# Substitutions in a nanobody designed against a Rheinheimera nuclear transport factor 2 family protein

The target is a nuclear transport factor 2 family protein from Rheinheimera.

Target sequence: MISLNPTIASYWHAFNRHDTEALLSCFDPEAVLLYQNQIWVGCADIQRWQHQHQQQLQLVGAAEQAGQTLVQAKAGQQVWCYMFALQDGKISRLIVEPGVAA

Starting nanobody (VHH), numbered sequentially along the chain: QVQLQESGGGLEQAGDSLRLSCAASGLTVSRYEFGWFRQAPGKEREFVAYISARGGTTYYTNSVKGRFTISRDNAKNTVYLQMNSLKPEDTAVYYCARLDPNDDLDSEERNFYWGQGTQVTVSS

The two are predicted to dock like this:
């Protein structure tokens, strides 16, 4: 089983149940979200991003790499790679990119 | 009145280094988040590098990690992008931007303050 940092685990729980308040509480107020060459800065932007991406995600795997937590997840047929960076127990930066089919 | 002016672009050979500058007026660079973006012909503008307002925390898109470095010089009120090991794929117009939260939920665009851009061309 995959063991996740509590903040990242809370992110997935909030994201999959579409709990906007709980989701935003996982982020530093000045957090940066990078989604496929687009940048979203701060909680208002991240809220807008979340409302546009309300798919259910199934966790496939997780690893620690270069001081970040890498999570692979599926939304239907689509695989996504999430890279979380934390500061003071909050997500300071999240990068989301499409995965390469294996 | 915020103005950002990029400079330092040019024609380079693959493997060369180049430093871009983003001189700011109407703001103090140490108080704001900044990004470098680039736009190749026929493509959308893409994120390249980020630097936080305080502490100097940085992040880079994967294709430039280990080759590019964003920094700032508060005494010169300037943000830099050091580009090493240039590749033909780095050919683009490079833009500096002050990153602001976009609190207009009806807008698909971010309300960043953009510079005018500087051309970088890397030949093989």
């Amino acid at each position: 089983m995959i063991s996740l940092n509590p903040t990242i685990a809370s992110y997935w729980h909030a994201f999959n149940r579409h709990d906007t308040e709980a989701l935003l509480s996982c982020f530093d107020p000045e957090a940066v979200l990078l989604y496929q060459n687009q940048i979203w800065v701060g909680c208002a932007d991240i809220q807008r991003w979340q409302h546009q991406h309300q798919q259910q995600l199934q966790l496939v795997g997780a690893a620690e790499q270069a001081g970040q937590t890498l999570v692979q997840a599926k939304a239907g047929q689509q695989v996504w790679c999430y890279m979380f960076a934390l500061q003071d127990g909050k997500i300071s930066r999240l990068i989301v990119e499409p995965g390469v089919a294996a | 009145q915020v103005q950002l002016q990029e400079s330092g672009g040019g024609l380079e050979q693959a493997g060369d280094s180049l430093r871009l500058s983003c001189a700011a007026s109407g703001l103090t660079v140490s108080r704001y988040e900044f990004g470098w973006f680039r736009q190749a012909p026929g493509k959308e503008r893409e994120f390249v590098a980020y630097i936080s307002a305080r502490g100097g925390t940085t992040y880079y898109t994967n294709s430039v990690k280990g080759r590019f470095t964003i920094s700032r010089d508060n005494a010169k009120n300037t943000v830099y992008l050091q580009m090493n090991s240039l590749k033909p794929e780095d050919t683009a117009v490079y833009y500096c931007a002050r990153l602001d939260p976009n609190d207009d939920l009806d807008s698909e665009e971010r309300n960043f303050y953009w510079g005018q851009g500087t051309q970088v061309t890397v030949s093989s």

All structures and binding outcomes described here are computational predictions, and none has been measured.

## Step 1: D103→Y and R110→P

As long as D103→Y and R110→P are included, the binder is predicted to fall far short of the starting design, which remains the current lead. Both positions lie in CDR3. D103 only grazes target A44, whereas R110 hydrogen-bonds to the backbone of target I39, rests against W40 and forms a salt bridge with D45. Proline can supply neither polar interaction, a plausible reason why the variant cannot be placed reliably, although the tyrosine may also contribute.

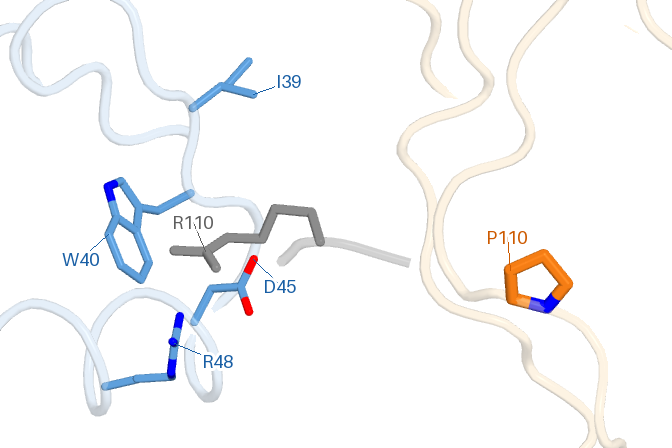
R110→P near target I39, W40, D45 and R48, with the variant overlaid on the earlier pose, the old side chain in gray, the new one in orange and target residues in blue. Dashes in these pictures mark polar contacts in a single prediction; only those that persist from model to model count as bonds in the text.

## Step 2: L105→Y

L105→Y is likely a major setback for predicted binding. This CDR3 leucine lies at the edge of contact with A44, Q47 and R48 on a target helix, and the tyrosine variant has no dependable bound structure. Such light contacts do not explain so large a loss, but a bulkier ring may fit poorly beside the helix.

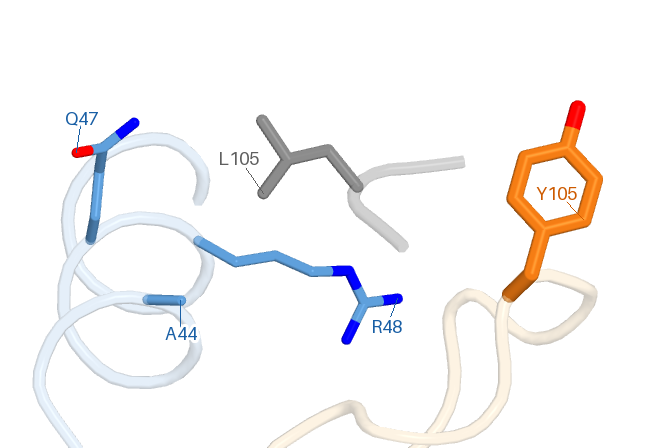
L105→Y overlaid on the earlier pose, with target A44, Q47 and R48.

## Step 3: Y50→E

The binder is changed by Y50→E, and what follows for modelled binding is severe impairment. In CDR2, Y50 lies against V32 and I39, hydrophobic residues on the target's strands. Glutamate removes the ring and brings a charge to this nonpolar patch, which probably explains why no convincing complex emerges.

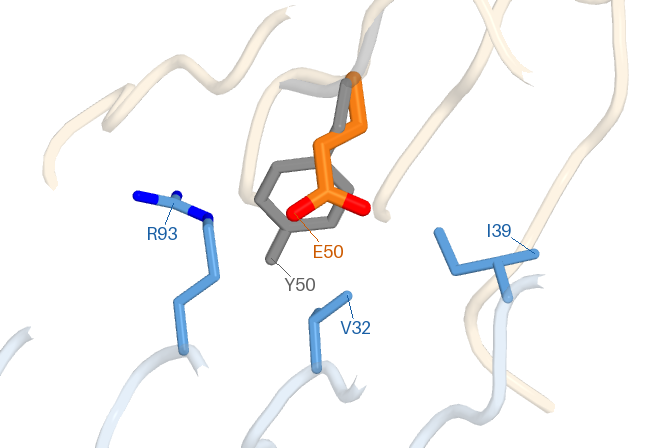
Y50→E overlaid on the earlier pose, with target V32, I39 and R93.

## Step 4: T57→M, P101→L and E109→R

Computed for T57→M, P101→L and E109→R: much weaker binding, with no well-defined pose. T57 in CDR2 has no persistent target contact. In CDR3, P101 brushes target V41 and D45, and E109 brushes target R48. Losing the proline could loosen the loop, and the new arginine could repel R48, but these effects cannot be separated.

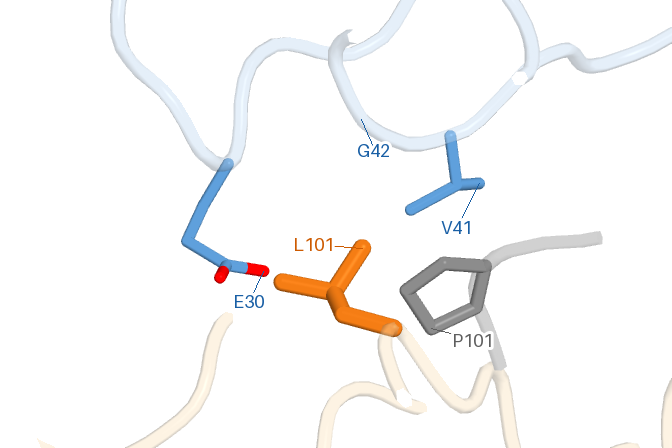
P101→L overlaid on the earlier pose, with target E30, V41 and G42.

## Step 5: Y50→R and T58→Y

With Y50→R and T58→Y included, the binder is expected to underperform the current lead by a wide margin. Its position on the target becomes uncertain. T58, also in CDR2, makes no lasting contact, so suspicion falls mainly on the loss of Y50. A charged arginine seems a poor partner for target V32 and I39, though the substitution is not isolated here.

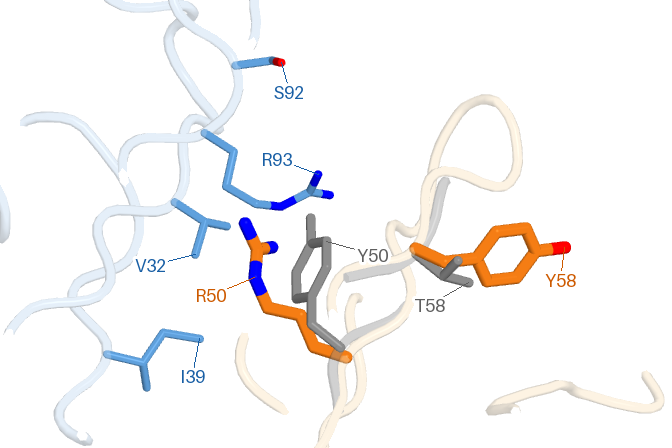
Y50→R and T58→Y overlaid on the earlier pose, with target V32, I39, S92 and R93.

## Step 6: E33→M

E33→M is likely an improvement in predicted binding, and the variant becomes the current lead. The CDR1 glutamate only skims target V41, while methionine settles against both V32 and V41. A flexible nonpolar side chain presumably suits these valines better than a carboxylate does. Elsewhere, framework T61 gains a hydrogen bond to target N37, and binder P101 now rests against target E30 and V41.

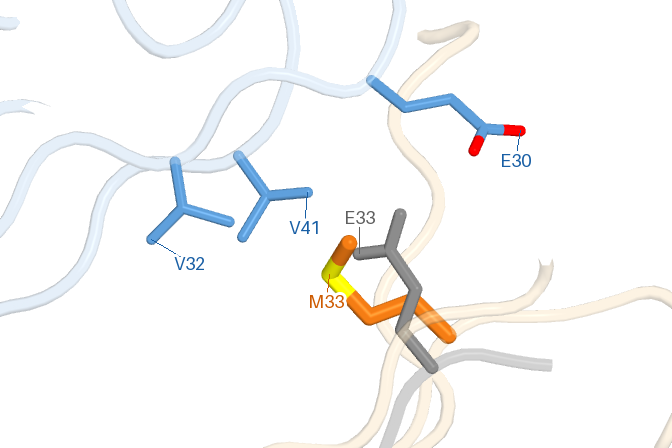
E33→M with target E30, V32 and V41.

## Step 7: Y50→S

The binder is changed by Y50→S, and the predicted consequence is a large impairment, with no trustworthy pose. Serine is uncharged but too short to cover target V32 and I39 as tyrosine does. Together with the glutamate result, this suggests that the loss of the large ring is damaging in itself, even with M33 present.

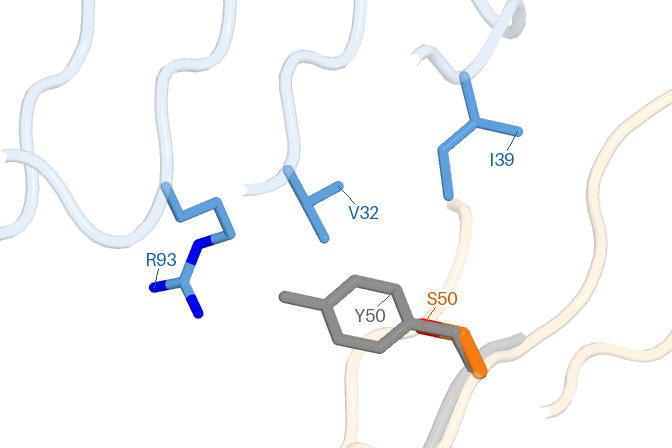
Y50→S overlaid on the earlier pose, with target V32, I39 and R93.

## Step 8: Y59→D and S107→D

Computed for Y59→D and S107→D: far weaker binding to the target. In the current lead, Y59 of CDR2 lies across target L34, R93 and I95, and S107 of CDR3 has a backbone hydrogen bond with target R48. Although each aspartate would be near an arginine, the variant finds no reliable placement. A short, charged side chain may cover L34 and I95 poorly, but either substitution could be responsible.

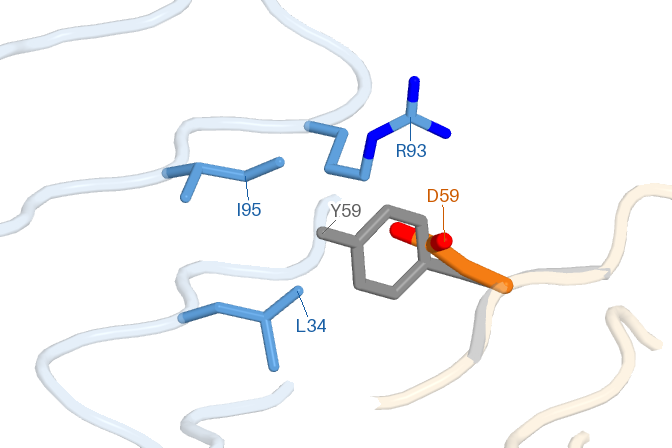
Y59→D overlaid on the earlier pose, with target L34, R93 and I95.

## Step 9: L105→P and E109→R

As long as L105→P and E109→R are included, the binder is predicted to underperform the current lead. In the lead, L105 sits against target C43 and A44, with a backbone hydrogen bond to Q47, and E109 has a backbone hydrogen bond to target R48. Both replacements make only glancing contact. Binder D104 gains a backbone hydrogen bond to R48, but binder R54 loses its salt bridge with target E30. Proline's constrained backbone and arginine's positive charge could each loosen the hold of CDR3 on the helix.

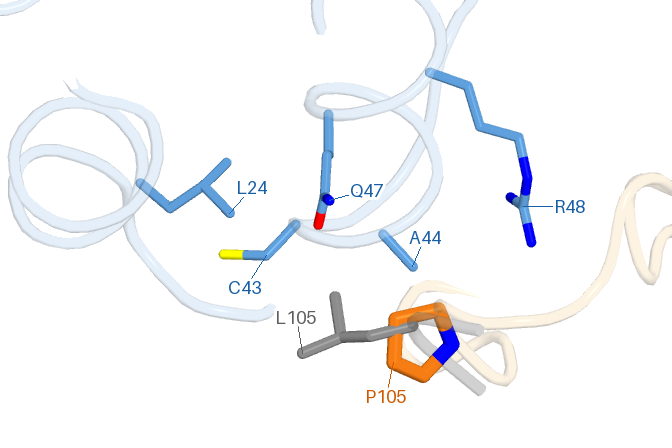
L105→P with target L24, C43, A44, Q47 and R48.

## Step 10: R54→N and P101→W

The combination of R54→N and P101→W is likely a severe setback, and it yields no credible model of the complex. Asparagine cannot keep the salt bridge between R54 of CDR2 and target E30. Tryptophan is much larger than P101, which fits against target E30 and V41, so crowding or an altered loop shape is also possible.

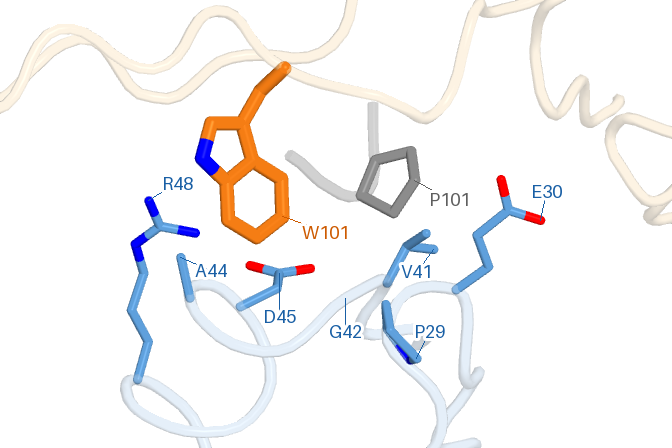
P101→W overlaid on the earlier pose, with target residues including E30, V41, G42 and D45.

## Step 11: D103→F

The binder is changed by D103→F, and what follows for computed binding is impairment. In the current lead, D103 forms a salt bridge with target R48. The variant adopts a different pose, in which F103 meets target L70, V71, Q72 and C81 and makes a backbone hydrogen bond to Q72. The exposed hydrophobic ring may favor this other surface without making up for the original interface.

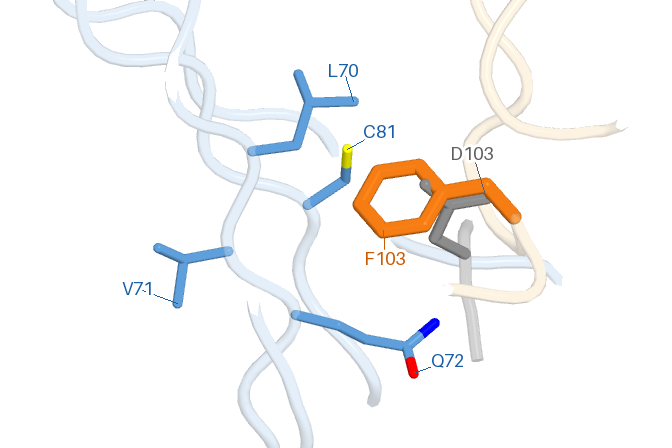
D103→F with target L70, V71, Q72 and C81, the old binder being overlaid on the new pose.

## Step 12: D103→H and F112→W

Computed for D103→H and F112→W: tighter binding to the target. Both CDR3 substitutions are carried into the current lead. H103 gives up the salt bridge with target R48 and leans on target P29, while W112 contacts target V41 alone, where F112 also reached I39. Binder L105 gains packing with target L24 and Q47.

There are apparent costs. Binder R54 loses its salt bridge with E30, Y59 its contact with R93, and E109 its backbone hydrogen bond with R48, while binder R110 comes close to the like charge of R48. Better seating of CDR3 may outweigh these changes, but neither substitution can be credited alone. The salt bridge at position 103 appears dispensable in this combination.

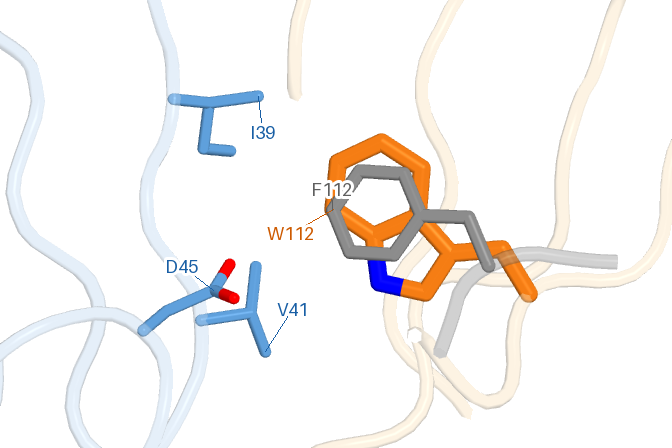
F112→W with target I39, V41 and D45.

## Step 13: A53→K, T57→D and Y59→Q

With A53→K, T57→D and Y59→Q included, the binder is expected to outbind the current lead, and all three CDR2 substitutions are retained. A53 has no stable contact, whereas K53 forms a salt bridge with target E30. T57 merely rests against target R93, whereas D57 forms a salt bridge with it. Q59 lacks the tyrosine's hydrogen bond to target E97, but keeps contact with L34 and I95 and adds R93. Charge complementarity around the hydrophobic patch is a reasonable explanation, although the individual contributions are unresolved.

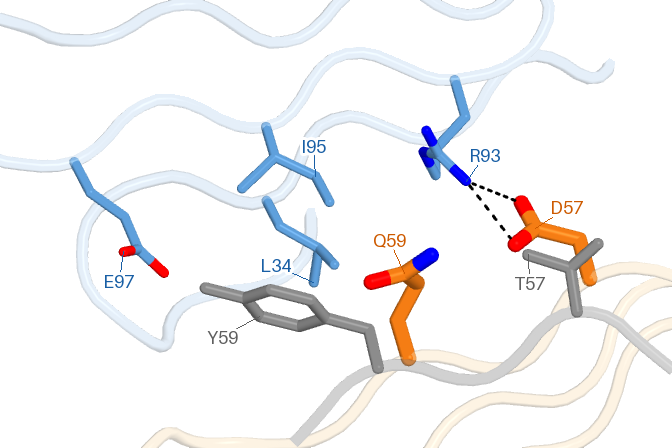
Y59→Q and T57→D with target L34, R93, I95 and E97.

## Step 14: Y50→A, R54→N and D57→P

Together, Y50→A, R54→N and D57→P are likely a large setback, leaving the modelled pose unresolved. Alanine cannot span target V32 and I39, and proline removes the salt bridge with target R93 while constraining CDR2. Binder R54 has no consistent contact in the current lead, so the other two substitutions are the more probable causes.

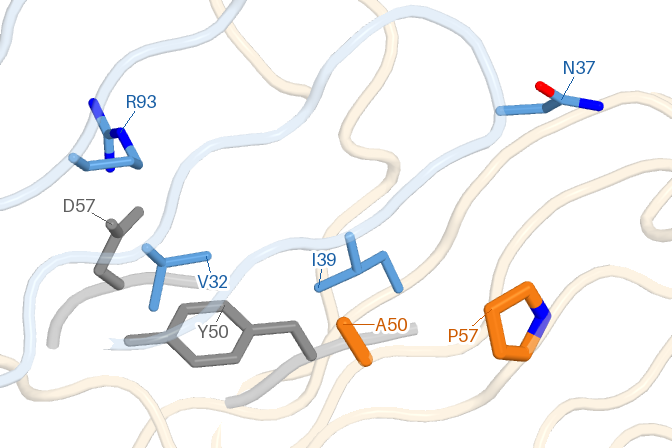
Y50→A and D57→P with target V32, N37, I39 and R93.

## Step 15: Y50→G and D57→N

The binder is changed by Y50→G and D57→N, and predicted binding is greatly impaired. The pose shifts, leaving G50 in marginal contact with target I39 and N57 just reaching target N37 and Q38. The ring that covers V32 and I39 and the charge that pairs with target R93 are lost together, which plausibly leaves CDR2 poorly anchored.

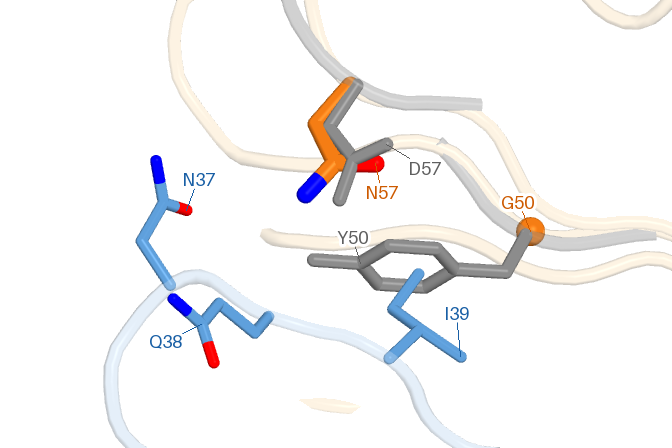
Y50→G and D57→N with target N37, Q38 and I39, the old binder being overlaid on the new pose.

## Step 16: E108→F

Computed for E108→F: essentially unaltered binding, so the current lead is kept. At this CDR3 position, both glutamate and phenylalanine only graze target R48. The tolerance of such different side chains suggests a peripheral site.

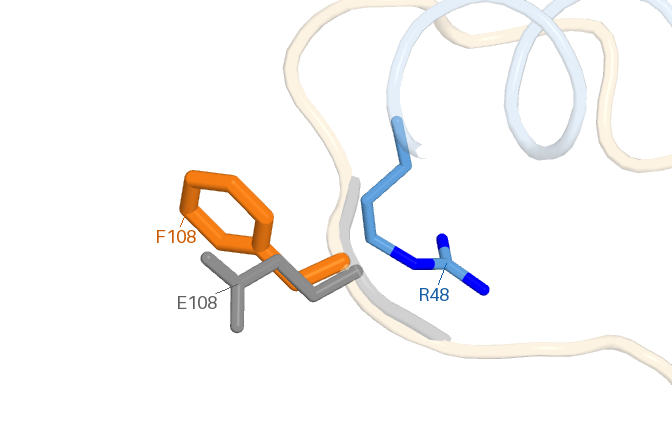
E108→F with target R48.

## Step 17: Y50→K and S107→V

As long as Y50→K and S107→V are included, the binder is predicted to trail the current lead badly, with no settled pose. S107 now has only slight contact with target A44 and R48, whereas Y50 still covers target V32 and I39. Loss of the ring is the likelier cause, in keeping with the other replacements at position 50, though an effect of valine cannot be excluded.

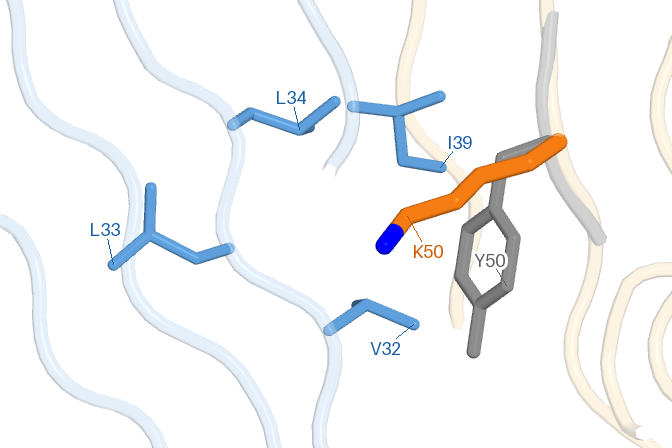
Y50→K overlaid on the earlier pose, with target V32, L33, L34 and I39.

## Step 18: R54→K

R54→K is likely a wash for predicted binding and is not carried forward. The substitution preserves the positive charge, and neither side chain engages the target consistently. In the current lead, it is binder K53 that pairs with target E30.

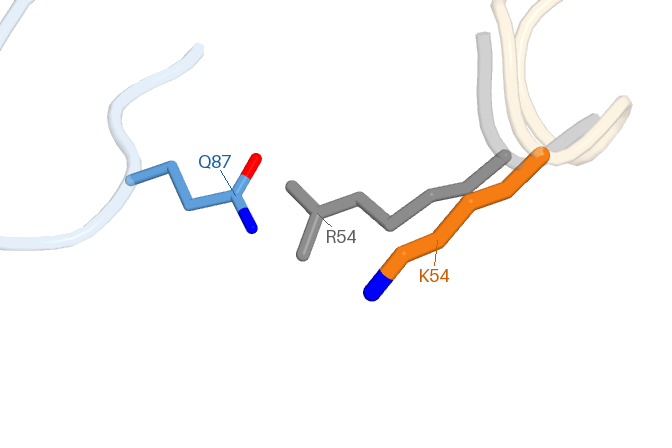
R54→K with target Q87.

## Final design and interface preferences

The best design overall is the lead from step 13, which carries E33→M, A53→K, T57→D, Y59→Q, D103→H and F112→W. It has a confidently modelled interface and is predicted to bind far better than the starting nanobody.

Final sequence: QVQLQESGGGLEQAGDSLRLSCAASGLTVSRYMFGWFRQAPGKEREFVAYISKRGGDTQYTNSVKGRFTISRDNAKNTVYLQMNSLKPEDTAVYYCARLDPNHDLDSEERNWYWGQGTQVTVSS

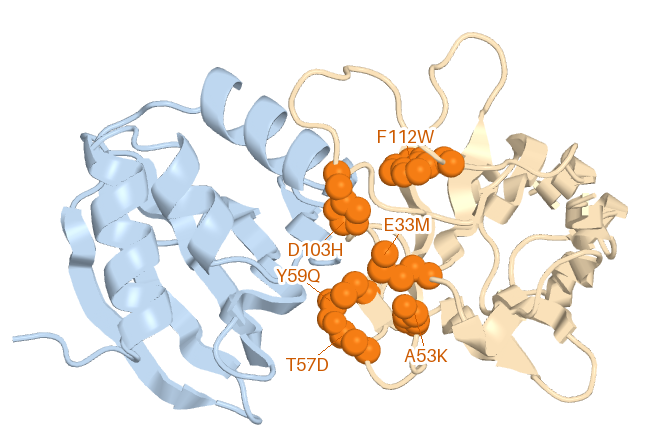
The final complex, with the target in pale blue, the binder in pale orange and side chains that differ from the start as orange spheres.

The predictions favor nonpolar coverage of the target's strand residues V32, L34, I39 and V41. Binder Y50 appears central, since every variant that replaces it with a small or charged residue fares far worse. Framework F37 and F47 join it at I39, while L99, P101 and W112 contact V41. At binder position 33, methionine is preferred to glutamate, although it is not among the final model's main contacts.

Around this patch, the models favor complementary charges: binder K53 with target E30, D57 with R93, framework K65 with E97, and R110 with D45. Binder R110 also hydrogen-bonds to the backbone of target I39, and binder T61 and N62 to target N37. Uncharged Q59 is sufficient to cover target L34 and I95. In CDR3, L105 fits against target L24, C43, A44 and Q47, with N102 bonding to the backbone of A44 and H103 resting on P29.

The predictions argue against losing the ring at binder position 50, or introducing tyrosine at 105 or phenylalanine at 103. Replacing P101, D57 or R110, or introducing proline at 105, aspartate at 59 or arginine at 109, also looks unfavorable, though only from combined substitutions. Binder positions 54 and 108 tolerate the single substitutions tried in the final design, with no predicted gain.